# Designing a nanobody against bacterial 8-oxo-dGTP diphosphatase

The nanobody covers a mixed surface on bacterial 8-oxo-dGTP diphosphatase: a helix rich in glutamate and arginine, strands bearing both hydrophobic and charged side chains, and the surrounding loops. CDR3 reaches the strands, while CDR1, CDR2 and part of the framework meet the helix and loops. Every structure and outcome here is a computational prediction, and none comes from an experiment.

Target sequence: MKPIQPNIDVSCAIIEQDGQVLAAQRGEAMNMPLKWEFPGGKVEPHESAATCLRREIREELGVDIRIITALPPSEWSYPDFTITLYPFVCHLESGMLRLAEHRAVCWLSPEKLPTLDWAEADEPVLQDYFRYLKG

Starting nanobody: QVQLVESGGALVQPGGSLRLSCAASGFTVSSYTMRWYRQAPGKEREWVAGITGLSGSPSYEDSVKGRFTISRDDARNTVYLQMNSLKPEDTAVYYCAKAGKGRGSLEPPYWGQGTQVTVSS

In silico complex, binder last:
């Protein structure tokens, strides 16, 4: 039994455009292959979650985003570590989507988002997003 | 053992150019996102540029777009940063970094020792 587990901080983006939300599919070579996620990445030392998010979205998707608001951080426990997701509601600001790492992306209305095969850690974030939409 | 060795830093005048090199060993550069960071005295380390492993797609921080170019020579396992139109604000120690694997992995990022770039008259 381990009394201390490492924590991985991850930022992720709920990118809204024209009433739809971007979902990204993980590649075959990634952990949880082919699962859907809100795109983002690991927060580096000395980097804020917001700064991380802009960098990761630019690297992975080739676009700039405007952050609208943060949603509550969400923890997911694995046997040997904890992941903490820092979700942000964002708008697409500029650029054309270019997939550098993900297998696919799709734009879905919020009510259709649950039809995707989400990574387990992203499910609570999706529920928090629905709460945010209701105000 | 992962090692990253930066070189090419120098004192240059404003408007000048430099090319930084990052020789990598212990892993294949084309299998990872590689990044350049910089740290000026009294400031936090900031991301400058990145190049993805899968597609080799470059990305840049806004203040260097159009002046800096990241590239990669897979045969030499080396990453480059071509810096043109240098400004005093670019003065910093420049670090090459290997990104860690994505979420769900504990694999950490690695940094080199850095190379000093000074832009001054």
């Amino acid at each position: 039994m381990k009394p201390i587990q490492p924590n991985i901080d991850v930022s992720c983006a709920i990118i809204e455009q024209d009433g739809q939300v971007l979902a990204a599919q993980r590649g075959e070579a990634m952990n949880m292959p082919l699962k859907w996620e809100f795109p983002g990445g690991k927060v580096e030392p000395h980097e804020s979650a917001a700064t991380c998010l802009r960098r990761e979205i630019r690297e992975e998707l080739g676009v700039d985003i405007r952050i609208i608001t943060a949603l509550p951080p969400s923890e997911w426990s694995y046997p040997d570590f904890t992941i903490t997701l820092y979700p942000f509601v964002c708008h697409l600001e500029s650029g054309m989507l270019r997939l550098a790492e993900h297998r696919a992306v799709c734009w879905l209305s919020p009510e259709k988002l649950p039809t995707l095969d989400w990574a387990e850690a992203d499910e609570p974030v999706l529920q928090d997003y629905f709460r945010y939409l209701k105000g | 053992q992962v090692q990253l060795v930066e070189s090419g830093g120098a004192l240059v005048q404003p408007g000048g150019s430099l090319r930084l090199s990052c020789a990598a060993s212990g892993f294949t550069v084309s299998s990872y996102t590689m990044r350049w960071y910089r740290q000026a005295p009294g400031k936090e380390r900031e991301w400058v540029a990145g190049i993805t492993g899968l597609s080799g797609s470059p990305s840049y921080e806004d203040s260097v777009k159009g002046r800096f170019t990241i590239s990669r020579d897979d045969a030499r396992n080396t990453v480059y940063l071509q810096m043109n139109s240098l400004k005093p604000e670019d003065t910093a120690v420049y670090y090459c970094a290997k990104a860690g694997k994505g979420r769900g992995s504990l694999e950490p990022p690695y940094w080199g020792q850095g190379t000093q770039v000074t832009v001054s008259s």

Numbering runs sequentially along each chain, without an antibody scheme. Each step edits the reference, the best design so far, and is compared with it.

## 1. G102Q

Binder G102 in CDR3 only grazes target K42. Giving it a side chain through G102Q is predicted to be beneficial. Q102 rests against target M30, although binder G104 loses its backbone hydrogen bond to target N31. The added packing probably outweighs that loss, and this design becomes the reference.

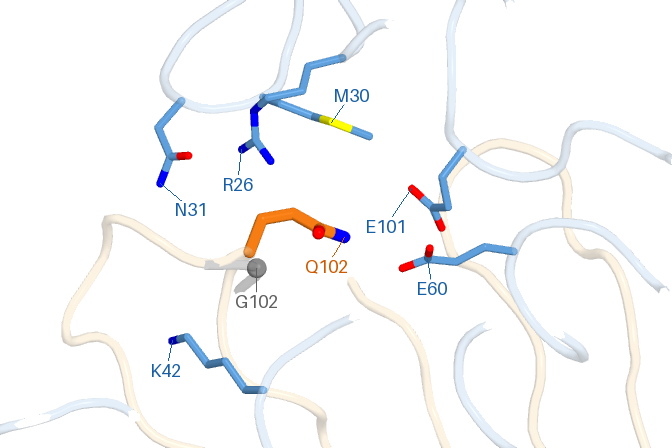
G102Q near target M30, N31 and K42, with the old residue in gray, the new one in orange and target residues in blue. Throughout, dashed lines are the polar contacts of just the one model drawn; a bond that most other predictions lack is treated as absent in the text.

## 2. L54R

L54R places a charge in CDR2, where binder L54 has no lasting contact with the target. The edit is predicted to be neutral. R54 merely brushes target A100 and E101, so its charge apparently finds no useful partner. The reference stands.

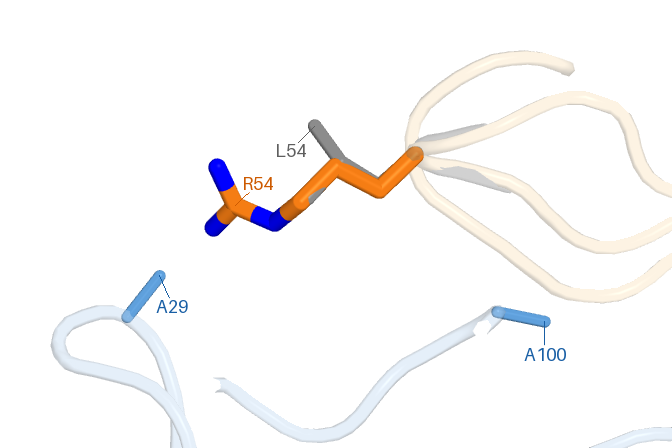
L54R beside target A29 and A100.

## 3. L54R and S55T

This step pairs L54R with S55T in CDR2. Binder L54 lacks a steady partner, whereas S55 lies against target A100 and hydrogen-bonds to its backbone. The calculation favors the pair, and both edits are kept.

T55 makes the same contacts as serine, and R54 remains unengaged. Since L54R alone is neutral, the gain seems to need S55T, by itself or together with R54. The contacts do not explain it, though a branched threonine might hold the hydroxyl more firmly in place.

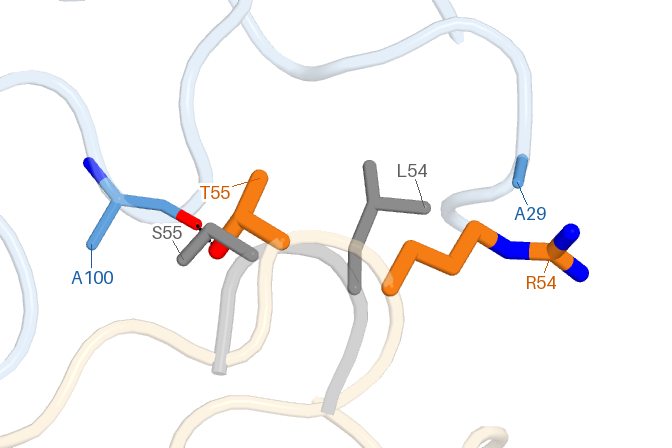
L54R and S55T with target A29 and A100.

## 4. P58D

Binder P58 in CDR2 lightly touches target R98, and P58D puts an acid there. Predicted affinity is essentially unchanged. D58 forms a backbone hydrogen bond with R98, and binder R45 gains contact with target H46. No salt bridge to R98 appears, which may be why the charge adds little. Proline stays.

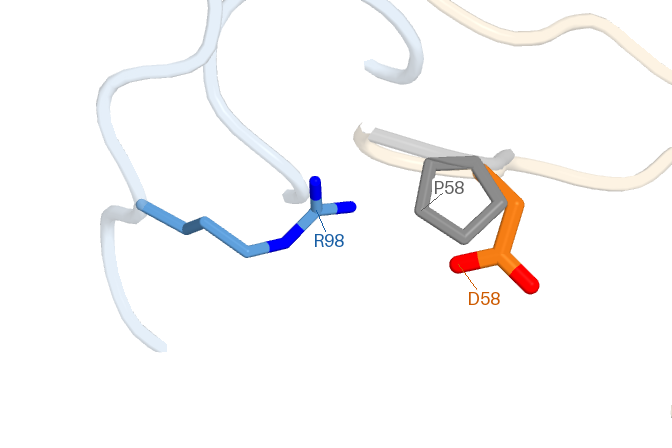
P58D next to target R98.

## 5. G53K

G53K adds a long, positive side chain to CDR2, where binder G53 makes marginal contact with target E101. By the model, this variant is less likely to bind.

K53 lies against E101, but binder T52 loses its packing there, and binder T55 loses both its packing and its hydrogen bond to target A100. The lysine seems to displace its neighbors, so the reference keeps glycine.

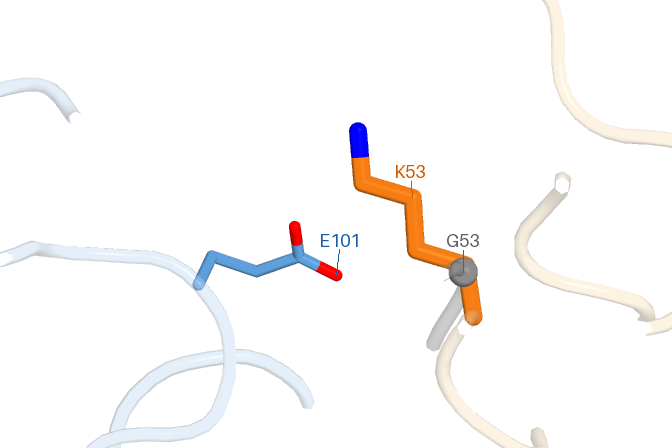
G53K next to target E101.

## 6. R103E

Binder R103 in CDR3 forms salt bridges with target E37 and D122, packs against V10, E37 and I83, and makes a backbone hydrogen bond to N31. It also sits near the positive target R26. R103E reverses its charge.

The edit is predicted to be strongly deleterious, and no reliable binding pose emerges. Repulsion from the two target acids plausibly outweighs any attraction to R26. The edit is dropped.

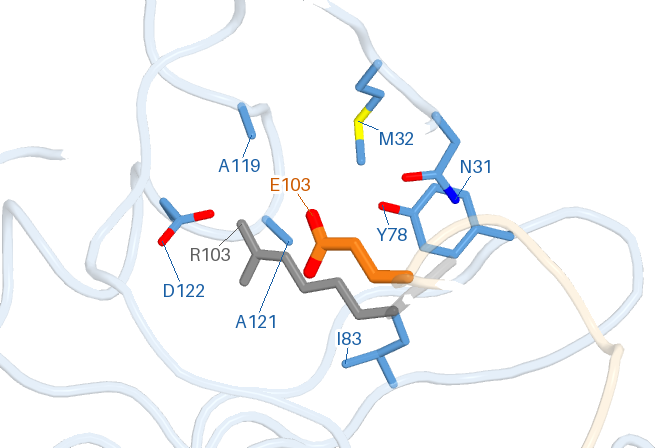
R103E among target N31, M32, I83 and D122.

## 7. Q102V

Q102V puts a short, branched side chain in place of the CDR3 glutamine that rests on target M30. Predicted affinity is lower.

V102 meets target I8 and K42 instead. A few contacts appear elsewhere, but binder K101 and S105 lose their backbone hydrogen bonds to target K42, and binder R103 leaves target V10. Valine probably shifts the loop into a poorer fit. Q102 remains.

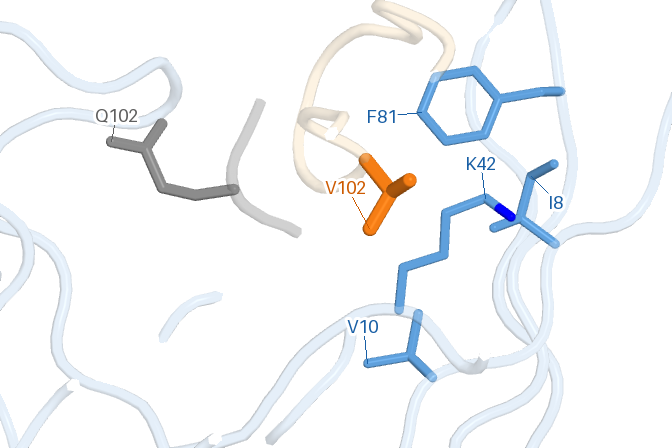
Q102V with target I8, V10, K42 and F81, the old binder superimposed on the new pose.

## 8. T52Y and R103Q

T52Y enlarges a CDR2 residue that sits against target A100 and E101. R103Q removes the CDR3 charge that pairs with target E37 and D122. The calculation strongly disfavors the combination and cannot place the binder with confidence.

Lost salt bridges are a likely cause, but tyrosine could also crowd CDR2, and this step cannot separate the two. Neither edit is kept.

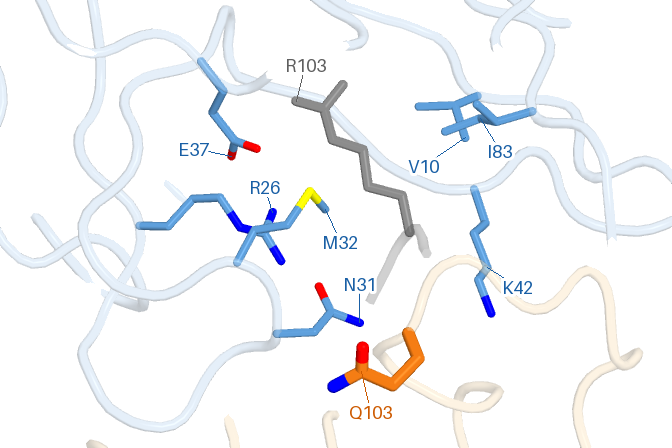
R103Q near target V10, R26, E37 and I83, with the variant superimposed on the earlier design's pose.

## 9. L106W

Binder L106 in CDR3 occupies a hydrophobic patch formed by target P6, I8 and F81. With L106W, predicted affinity is much lower.

Tryptophan touches the same residues, so the local contacts do not explain the drop. Further along the loop, binder R103 trades its backbone hydrogen bond to target N31 for hydrogen bonds to target R26 and F38, while binder G104 picks up N31. The larger ring may force CDR3 to rearrange. Leucine stays.

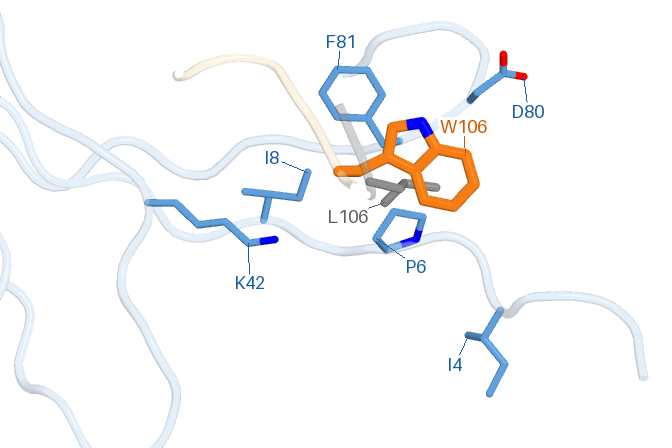
L106W beside target P6, I8 and F81.

## 10. R35K

Binder R35 in CDR1 forms salt bridges with target E44, E56 and E59, close to the positive target R55. R35K keeps the charge but changes its shape. The model finds the variant far less likely to bind and gives no dependable pose.

Arginine's broad guanidinium group can engage several carboxylates at once, and lysine's single amine probably cannot span this cluster. R35 is retained.

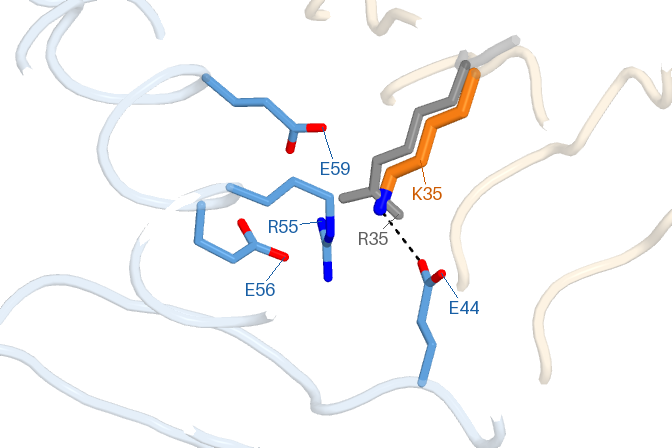
R35K with target E44, R55, E56 and E59.

## 11. S57F

S57F brings an aromatic ring into CDR2, where binder S57 only skims target R98 and A100. The edit is favored by the calculation.

F57 lies along target R98, L99 and A100, and binder G104 regains its backbone hydrogen bond to target N31. The ring likely covers nonpolar parts of the target loop that serine cannot reach. F57 joins the reference.

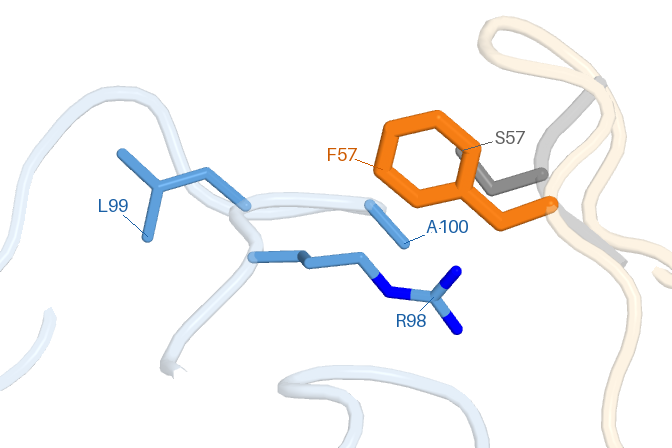
S57F alongside target R98, L99 and A100.

## 12. R103K

R103K preserves the positive charge of the CDR3 arginine that bridges target E37 and D122. It is predicted to be highly deleterious.

K103 still packs against target V10, pairs with E37 and adds a hydrogen bond to the backbone of F38. However, the D122 salt bridge and the backbone hydrogen bond to N31 are gone. Charge alone appears insufficient, since reaching both acids may take arginine's length and breadth. The reference is unchanged.

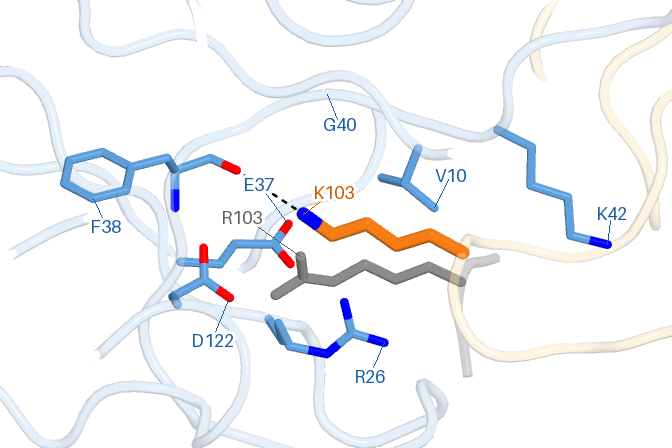
R103K among target V10, E37, F38 and D122.

## 13. Q102K and R103W

Q102K alters the binder residue resting on target M30, and R103W replaces its neighbor, the partner of target E37 and D122. Predicted affinity is far lower for this pair.

K102 forms salt bridges with target E37 and E60 and hydrogen-bonds to the backbone of G40. W103 contacts target V10, R26, Y78, I83 and A121. Yet neither pairs with D122, and binder G104 loses its bond to target N31. The new contacts may fail to replace the arginine's, although neither edit is tested alone. Both are discarded.

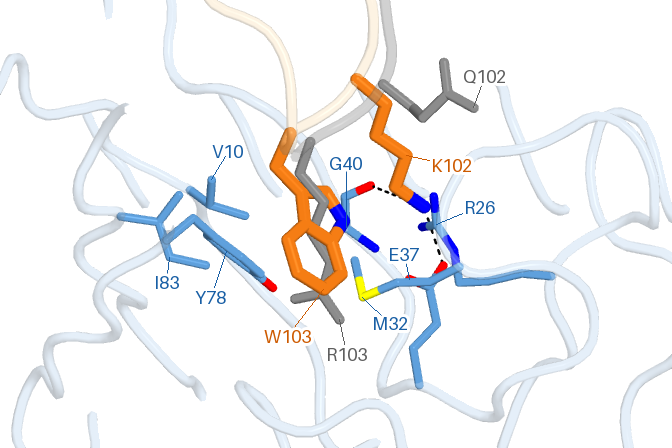
Q102K and R103W with target V10, R26, E37, G40, Y78 and I83.

## 14. P109T

Binder P109, late in CDR3, makes glancing contact with target E44. P109T is predicted to be beneficial.

T109 hydrogen-bonds to E44, while binder R35 gives up its salt bridge to that residue. Threonine can donate hydrogen bonds and proline cannot, which probably suits the neighboring acid. The edit is carried forward.

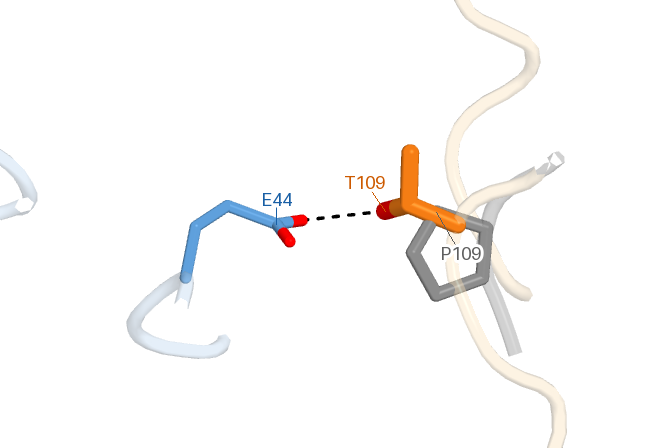
P109T next to target E44.

## 15. K101Q and T109K

K101Q and T109K together move a positive charge along CDR3. In the reference, binder K101 makes a backbone hydrogen bond to target K42, and binder T109 bonds to target E44. The calculation heavily disfavors the pair.

The binder adopts a different pose, in which Q101 just reaches target L34 and K109 has no stable partner. Losing the two hydrogen bonds may matter, but either edit could cause the shift. Neither is kept.

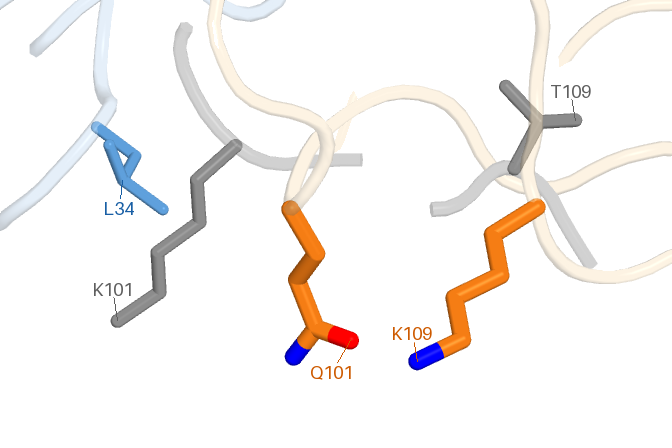
K101Q and T109K with target L34, the old binder superimposed on the new pose.

## What this target wants from a binder

The best design overall carries L54R, S55T, S57F, G102Q and P109T. Its predicted affinity is much higher than that of the starting nanobody, and its interface is modelled with confidence.

Final nanobody: QVQLVESGGALVQPGGSLRLSCAASGFTVSSYTMRWYRQAPGKEREWVAGITGRTGFPSYEDSVKGRFTISRDDARNTVYLQMNSLKPEDTAVYYCAKAGKQRGSLEPTYWGQGTQVTVSS

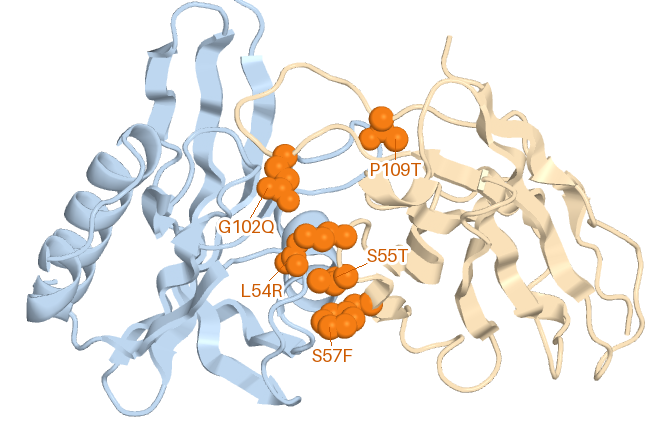
The final complex, with the target in pale blue, the binder in pale orange and the side chains that differ from the start as orange spheres.

The predictions favor two binder arginines as anchors: R35 against target E56 and E59, and R103 between target E37 and D122. Around them, binder W47 and D62 engage the target helix, and backbone hydrogen bonds link CDR3 to target K42 and N31. The framework contacts are untested by any edit.

Beyond the anchors, the calculations prefer glutamine at binder position 102 against target M30, and leucine at 106 on the hydrophobic patch. They also favor phenylalanine at 57 along target R98 and A100, and threonines at 55 and 109, which hydrogen-bond to target A100 and E44 respectively. Binder R54 and P58 show no clear preference among the residues tried.

The predictions argue against replacing either anchor, even with lysine, and against lysine at 53, valine at 102 or tryptophan at 106. In these models, a new contact is worth having only when it outweighs what it disturbs nearby.